How can an antibody grip a surface where charged and polar side chains, comfortable in water, lie among small hydrophobic patches? This site on a DUF3617 domain-containing protein from Stenotrophomonas poses that problem across helices, strands and loops.

Target: MMKTKVIAVMAAMLLLGTVQARPNAEWNLKGASRTEGKVVLTLVSKEPELTTANRQAAEQTATRQCATWGLATAELNGEIERVCDGRSRFGKCKRWQFTMPLQCNASAP

Starting antibody Fv: VH: EVQLLESGGGVVQPGGSLRLSCAASGFKFDYYSMNWVRQAPGRGLEWVSAISFSGALTYYADSVKGRFTISRDNSKNTLYLQMNSLRAEDTAVYYCAKQGSGYYSRRNTGALDYWGQGTLVTVSS VL: DIVMTQSPLSLPVTPGEPASISCRSSQSLLFSDGNNYLDWYLQKPGQSPQLLIYLASNRASGVPDRFSGSGSGTDFTLKISRVEAEDVGVYYCMQTLQYPRTFGQGTRLEIK

Backbone model:
Amino acid sequence: MMKTKVIAVMAAMLLLGTVQARPNAEWNLKGASRTEGKVVLTLVSKEPELTTANRQAAEQTATRQCATWGLATAELNGEIERVCDGRSRFGKCKRWQFTMPLQCNASAP
Amino acid sequence: EVQLLESGGGVVQPGGSLRLSCAASGFKFDYYSMNWVRQAPGRGLEWVSAISFSGALTYYADSVKGRFTISRDNSKNTLYLQMNSLRAEDTAVYYCAKQGSGYYSRRNTGALDYWGQGTLVTVSS
Amino acid sequence: DIVMTQSPLSLPVTPGEPASISCRSSQSLLFSDGNNYLDWYLQKPGQSPQLLIYLASNRASGVPDRFSGSGSGTDFTLKISRVEAEDVGVYYCMQTLQYPRTFGQGTRLEIK
Repeated sequence: MMKTKVIAVMAAMLLLGTVQARPNAEWNLKGASRTEGKVVLTLVSKEPELTTANRQAAEQTATRQCATWGLATAELNGEIERVCDGRSRFGKCKRWQFTMPLQCNASAP
Repeated sequence: EVQLLESGGGVVQPGGSLRLSCAASGFKFDYYSMNWVRQAPGRGLEWVSAISFSGALTYYADSVKGRFTISRDNSKNTLYLQMNSLRAEDTAVYYCAKQGSGYYSRRNTGALDYWGQGTLVTVSS
Repeated sequence: DIVMTQSPLSLPVTPGEPASISCRSSQSLLFSDGNNYLDWYLQKPGQSPQLLIYLASNRASGVPDRFSGSGSGTDFTLKISRVEAEDVGVYYCMQTLQYPRTFGQGTRLEIK
């Protein structure tokens, strides 16, 4: 029932020509430490590479989290990891999970 | 080996414009915030501007706000400083500087761990 | 803006003797993580600045152990246990707690 609704919506969007690239997928907060000023974000994408917009969205998302702690902006604090999150029946990866570790800067005035 | 090479300095009249470039190599450029620091002849260091690793966040000293624009092209490993409405007091050597690792690594946060050799900007009437 | 004040501004030293440079900030640089966001840089004659100390007391890679940083809050010190001829130059402190980043005026270390 639910799956059929989703398929129909996707098909209708394709027919209306509204399947243009949607805004970047939302980054999910995977981990947070106020004491250490750390934020870990994840994103699942059908694309094998992050775009500039994806990276900027992650930085902004982490920076908003930093701000709730009275901290300043976030910066990347390690490697961006990519792992396969879903495969086709032929074993080809069709979905990737990205994990981005970020560190809050010290407080802004 | 980390290398930062500034270019684009020169002589310009007041009110003129220049664009500085900093070519980076030897590290993952898009992992680090980048900074511009300047030094007027015979004077001390003055922080000018910073840009976050993705380019989404920018910061400026009050003396250059509205006139200077920091940017980066991560596909070219290059940092830029567009300087408009130049004044005599902008005369300085301009350094490109790499910001170090974040707090999690316990190395440094905000520290400028590598510097270029600088490029001279002279604003003279 | 956080104002950084160095003293002395000029420091003549006999080789082999210790040196001490003070840096004072207009606001505390101590963050809730227990770190003081204060760096020390050296600019040797004719060269670009180089990082010596970060987070008040940590030596940067390749910096000799005769350099040490200490202090907390608003009051910081760079010490050189035995000055060598290669230590000549201008020493700057810089706060990294907030934007804009701000430097001290510099301390010129020179050989008597």

Numbering runs sequentially along each chain and follows no antibody scheme. All structures and outcomes here are computed, and none has been confirmed by experiment. Each candidate is made from the best design so far and compared with it.

## Light-chain F31L

Light-chain Phe31, in CDR-L1, rests against target Leu71, Ala106 and Ser107. Is binding preserved with leucine there?

Prediction: No, it's reduced. No reliable bound structure emerges, so contacts cannot explain the loss.

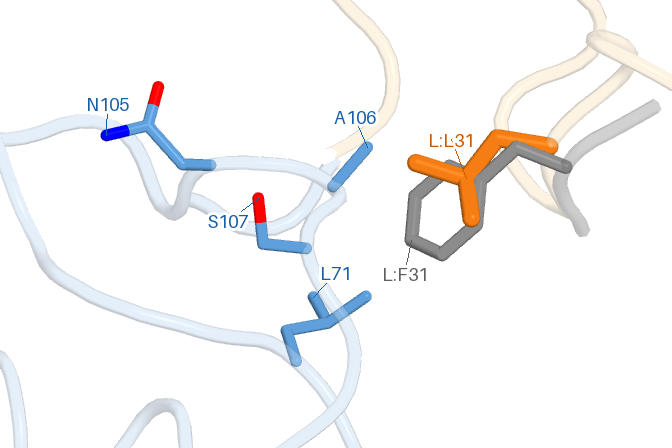
Light-chain F31L near target Leu71, Ala106 and Ser107, with the old side chain gray, the new one orange and target residues blue. Only one of the repeated predictions is pictured each time, with dashes for its possible hydrogen bonds; the description keeps to bonds found in a majority of the models.

## Heavy-chain S52E

Heavy-chain Ser52, in CDR-H2, hydrogen-bonds to target Glu59. Could you tell me whether glutamate improves affinity?

Prediction: No, affinity drops sharply. The antibody's placement becomes uncertain, plausibly because a longer, negative side chain now faces another carboxylate.

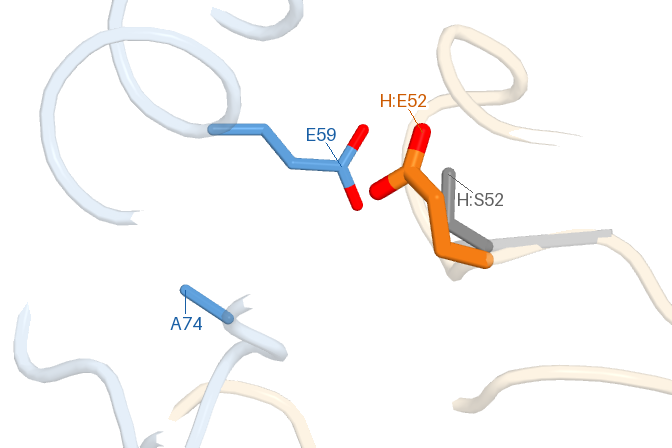
Heavy-chain S52E overlaid on the earlier pose, near target Glu59 and Ala74.

## Light-chain F31K

Does lysine in place of light-chain Phe31, against target Leu71, Ala106 and Ser107, give better affinity?

Prediction: No, far poorer affinity. No convincing complex forms. A charge may be costly beside this largely nonpolar patch.

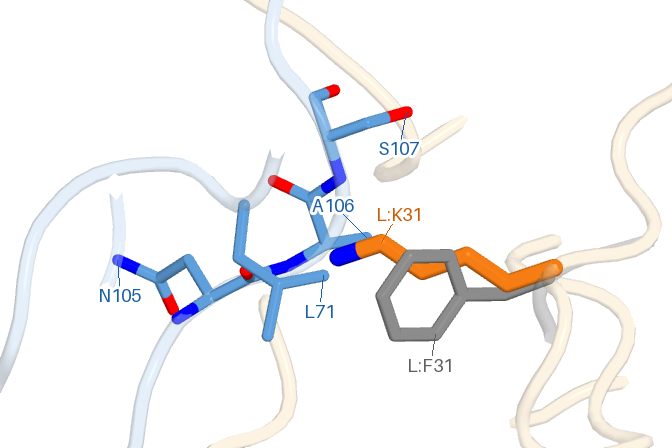
Light-chain F31K overlaid on the earlier pose, near target Leu71, Ala106 and Ser107.

## Heavy-chain A56L

Heavy-chain Ala56, in CDR-H2, touches Gln56 on a target helix. Is binding preserved with leucine?

Prediction: Preserved and improved. Leucine reaches target Gln56, Glu59 and Gln60, probably covering the hydrocarbon stems of these polar side chains. The mutation is kept.

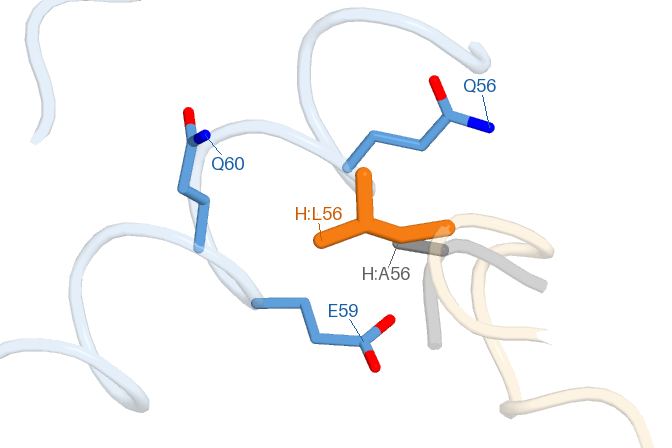
Heavy-chain A56L beside target Gln56, Glu59 and Gln60.

## Heavy-chain L56T

Heavy-chain Leu56 now lies along target Gln56, Glu59 and Gln60. Would you say threonine improves affinity?

Prediction: No, affinity falls steeply. The binding arrangement is unresolved. Short, polar and branched near the backbone, threonine may fit this helix face poorly.

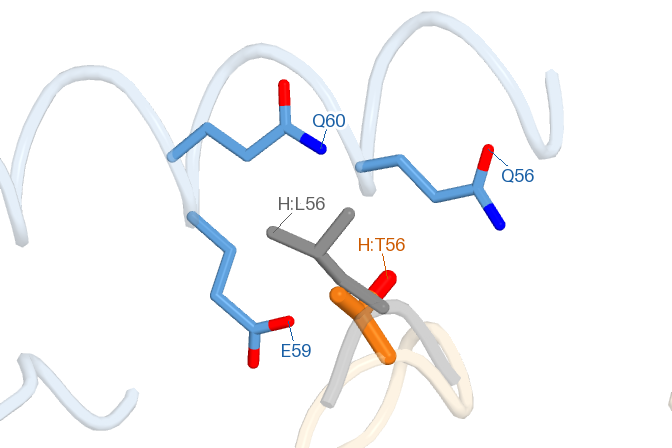
Heavy-chain L56T beside target Gln56, Glu59 and Gln60.

## Light-chain D33Y

Light-chain Asp33, in CDR-L1, only grazes target Ala106. Does tyrosine give better affinity than the best design so far?

Prediction: No, about equal affinity. Tyrosine meets target Thr35 and Glu36 and hydrogen-bonds to the backbone of Thr35 and Gly37, while the backbone of heavy-chain Asn108 bonds to target Asn77. These contacts bring no clear benefit, and aspartate stays.

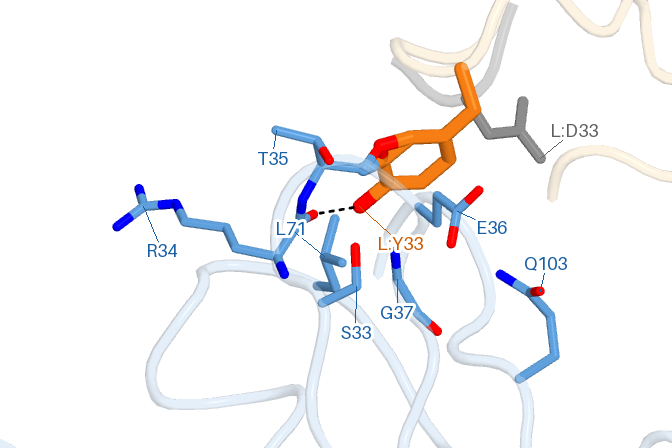
Light-chain D33Y near target Thr35, Glu36 and Gly37, with the old binder overlaid on the new pose.

## Light-chain S32T+D33Y

Light-chain Ser32 has no lasting target contact, and its neighbor Asp33 skims target Ala106. Is binding preserved with threonine and tyrosine, respectively?

Prediction: Yes, essentially preserved. The antibody shifts, threonine brushes target Leu71, and tyrosine lies against target Thr35, Glu36 and Gly37, hydrogen-bonding to their backbone. Heavy-chain Asn108 bonds to target Glu75. The new bonds may merely repay the cost of displacing water. Neither mutation is kept.

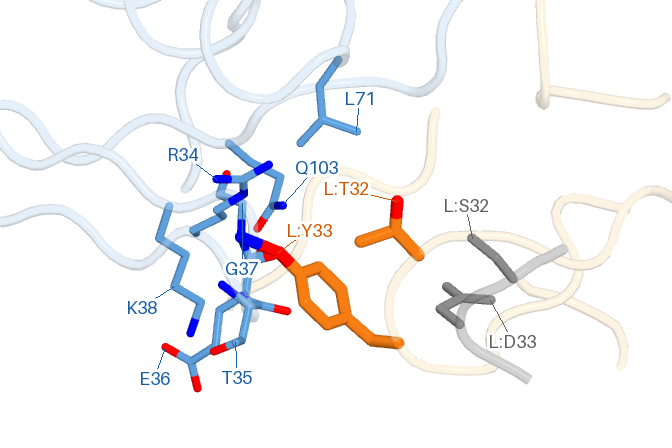
Light-chain S32T+D33Y near target Thr35, Glu36, Gly37 and Leu71.

## Heavy-chain L56K + light-chain Q98L

Heavy-chain Leu56 covers target Gln56, Glu59 and Gln60, while light-chain Gln98, in CDR-L3, just reaches target Ser107 and Ala108. Can you tell whether this pair improves affinity?

Prediction: No, affinity drops greatly. The complex cannot be placed reliably. Losing leucine's packing is a plausible cause, but neither mutation is tested alone.

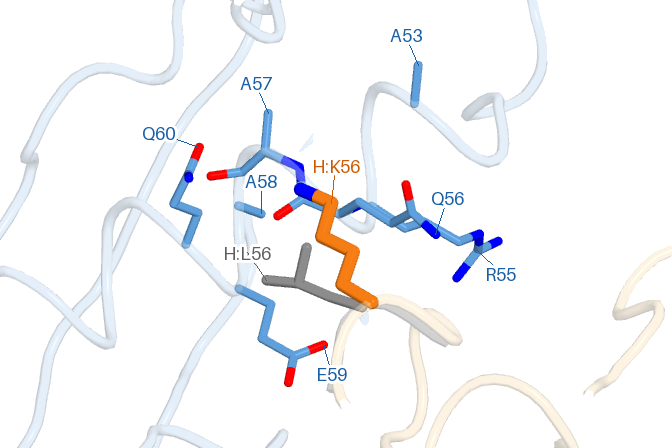
Heavy-chain L56K overlaid on the earlier pose, near target Gln56, Glu59 and Gln60.

## Heavy-chain S54H+Y104F

Heavy-chain Ser54, in CDR-H2, nestles against target Arg55, Gln56 and Glu59, hydrogen-bonding to Glu59 and, through its own backbone, to Gln56. Heavy-chain Tyr104, in CDR-H3, has no stable target partner. Does this candidate have better affinity?

Prediction: No, much poorer affinity. No dependable pose appears. Histidine may crowd the helix, though an effect of Y104F cannot be excluded.

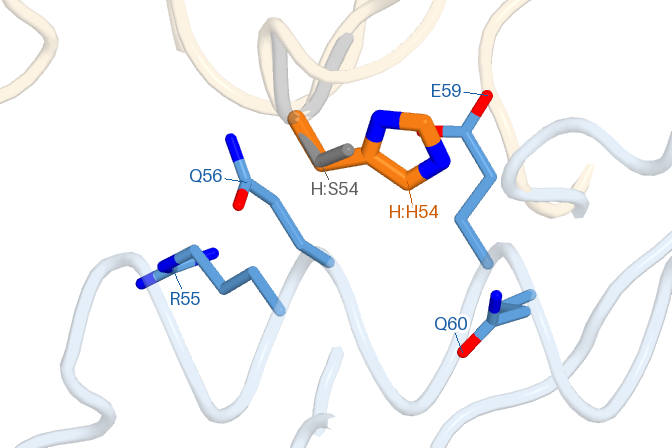
Heavy-chain S54H overlaid on the earlier pose, near target Arg55, Gln56 and Glu59.

## Light-chain F31A

In the best design so far, light-chain Phe31 leans on target Ala106. Is binding preserved with alanine?

Prediction: Preserved and improved. Alanine only skims target Ala106, Ser107 and Pro109, but the antibody shifts. Light-chain Ser32 hydrogen-bonds to the backbone of target Ser107, and light-chain Asp33 settles on target Ala106. A very small residue may permit an approach that leucine and lysine do not. Alanine is carried forward.

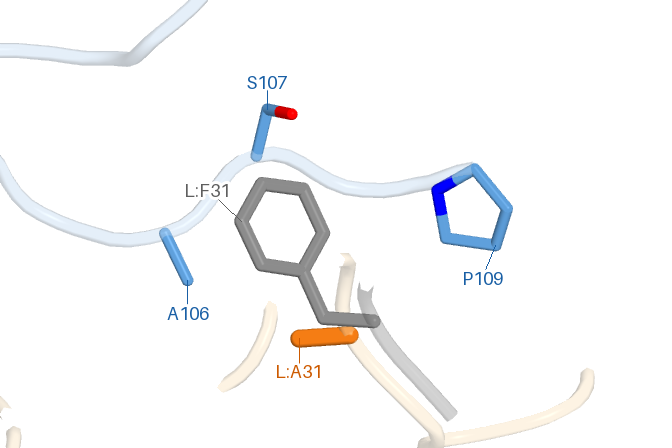
Light-chain F31A near target Ala106, Ser107 and Pro109.

## Light-chain S32T

Light-chain Ser32 now holds the backbone of target Ser107 through both its own backbone and its hydroxyl. Would you expect threonine to improve affinity?

Prediction: No, affinity is steady. Threonine makes the same bonds, and its extra methyl apparently adds nothing. Serine stays.

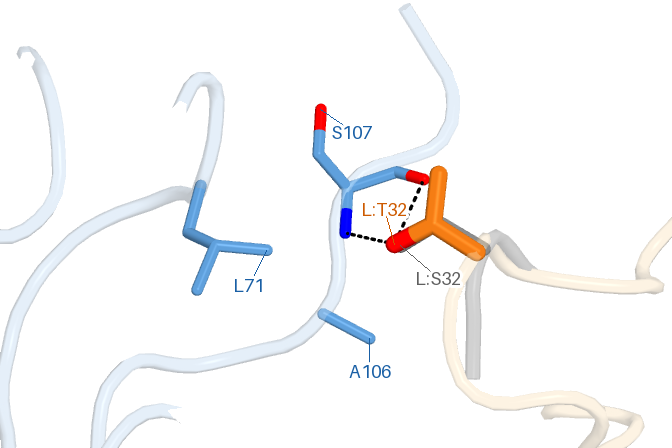
Light-chain S32T near target Leu71, Ala106 and Ser107.

## Heavy-chain D30R

Heavy-chain Asp30, in CDR-H1, forms a salt bridge with target Arg55. Does arginine give better affinity?

Prediction: No, far poorer affinity. The bound position becomes doubtful, probably because attraction turns into repulsion between positive charges.

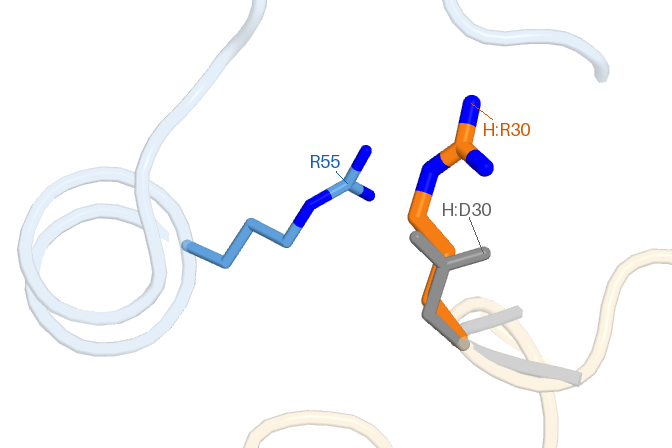
Heavy-chain D30R overlaid on the earlier pose, near target Arg55.

## Heavy-chain L56M+R107A

Heavy-chain Leu56 contacts target Gln56, Glu59 and Gln60, and heavy-chain Arg107, in CDR-H3, rests on target Gln103. Is binding preserved in this candidate?

Prediction: No, it's greatly reduced. Methionine keeps leucine's partners, whereas alanine loses touch with the target. That suggests the missing arginine matters, although methionine's flexibility could also carry a cost.

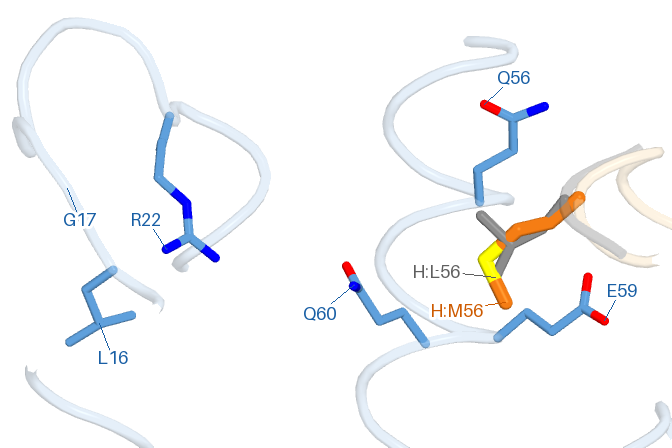
Heavy-chain L56M beside target Gln56, Glu59 and Gln60.

## Heavy-chain S52A

Heavy-chain Ser52 offers its hydroxyl to target Glu59. Could you tell me whether alanine improves affinity?

Prediction: No, affinity drops sharply. No trustworthy pose remains. Since glutamate also fares badly, this position seems to need a small hydrogen-bond donor.

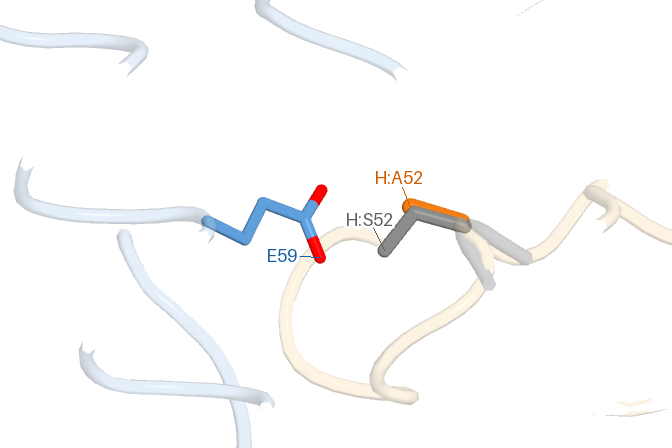
Heavy-chain S52A overlaid on the earlier pose, near target Glu59.

## Heavy-chain L57N

Heavy-chain Leu57, in CDR-H2, presses against target Glu59 and Thr73. Does asparagine give better affinity than the best design so far?

Prediction: Yes, better affinity. Asparagine trades that packing for a hydrogen bond to target Glu59. An amide likely suits a partly buried carboxylate better than hydrocarbon does. The mutation is kept.

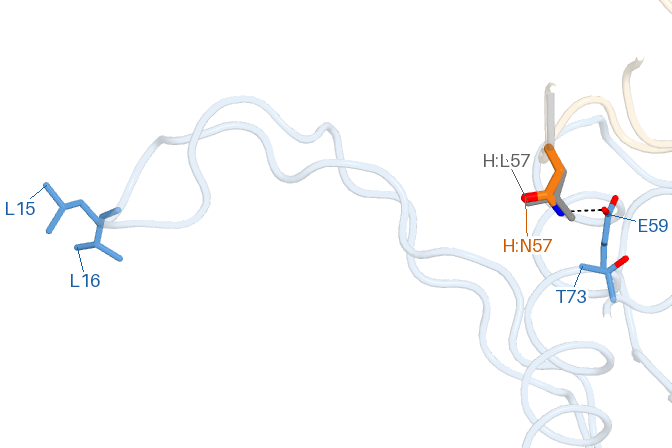
Heavy-chain L57N near target Glu59 and Thr73.

## Heavy-chain Y104S + light-chain S32G

Heavy-chain Tyr104 now brushes target Glu79, and light-chain Ser32 bonds to the backbone of target Ser107. Is binding preserved when both shrink?

Prediction: No, it's reduced. Heavy-chain Ser104 finds no consistent partner, and light-chain Gly32 only grazes target Ser107. The lost hydrogen bonds are a likely cause, but the mutations are not separated.

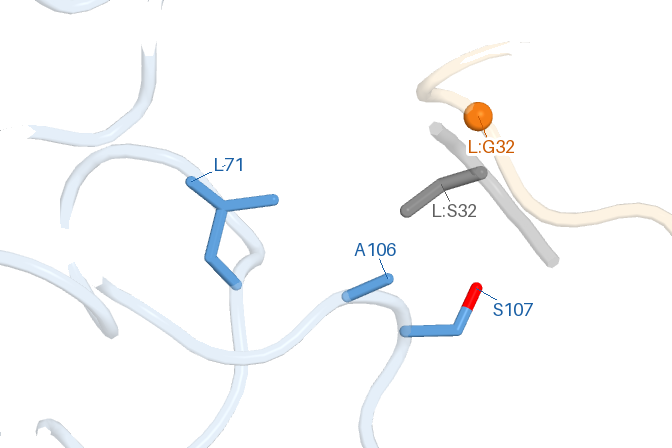
Light-chain S32G near target Leu71, Ala106 and Ser107.

## Heavy-chain G102L + light-chain D33Y

Heavy-chain Gly102, in CDR-H3, scarcely meets target Asn77, and light-chain Asp33 sits on target Ala106. Would you say this pair improves affinity?

Prediction: Yes, affinity improves. Leucine makes no lasting target contact. Tyrosine lies against target Glu36, Gly37 and Leu71 and hydrogen-bonds to target Gln103 and the backbone of Cys104, while light-chain Ser32 gains contact with target Ala106. Tyrosine may fit better after F31A, but it was neutral earlier, and leucine could act by shaping its loop. Both are kept, and neither can take sole credit.

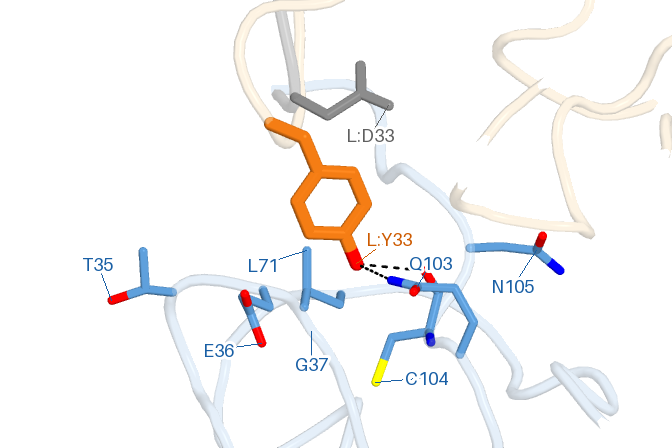
Light-chain D33Y near target Glu36, Gly37, Leu71, Gln103 and Cys104.

## The resulting design

The best design overall combines heavy-chain A56L+L57N+G102L with light-chain F31A+D33Y. It is predicted to bind far better than the start, with a confidently modelled interface.

Final design: VH: EVQLLESGGGVVQPGGSLRLSCAASGFKFDYYSMNWVRQAPGRGLEWVSAISFSGLNTYYADSVKGRFTISRDNSKNTLYLQMNSLRAEDTAVYYCAKQGSLYYSRRNTGALDYWGQGTLVTVSS VL: DIVMTQSPLSLPVTPGEPASISCRSSQSLLASYGNNYLDWYLQKPGQSPQLLIYLASNRASGVPDRFSGSGSGTDFTLKISRVEAEDVGVYYCMQTLQYPRTFGQGTRLEIK

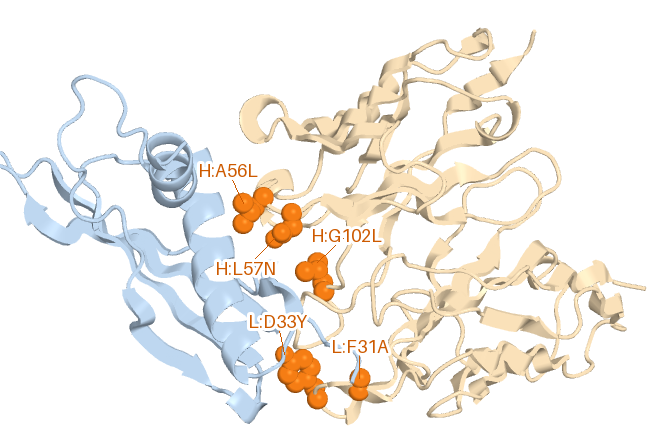
The final complex, with the target pale blue, the antibody pale orange and the mutated side chains as orange spheres.

What does this target want? The predictions favor compact hydrogen-bond donors around target Glu59, supplied by heavy-chain Ser52, Ser54 and Asn57, with heavy-chain Phe53 and Leu56 packing alongside. They retain complementary charges, heavy-chain Asp30 facing target Arg55 and heavy-chain Lys28 facing target Glu79, as well as bonds from heavy-chain Ser33 and Gln99 to target Glu75. Heavy-chain Lys28, Ser33, Phe53 and Gln99 are never varied, so their roles rest on contacts alone.

On the light chain, the predictions favor a tiny residue at 31, a small hydroxyl side chain at 32 for the backbone of target Ser107, and tyrosine at 33 in company with heavy-chain Leu102. They disfavor like charges opposite target Glu59 or Arg55, removal of the heavy-chain Ser52 hydroxyl, threonine at heavy-chain 56, and leucine or lysine at light-chain 31. Less certainly, they also argue against enlarging heavy-chain Ser54 or trimming heavy-chain Arg107.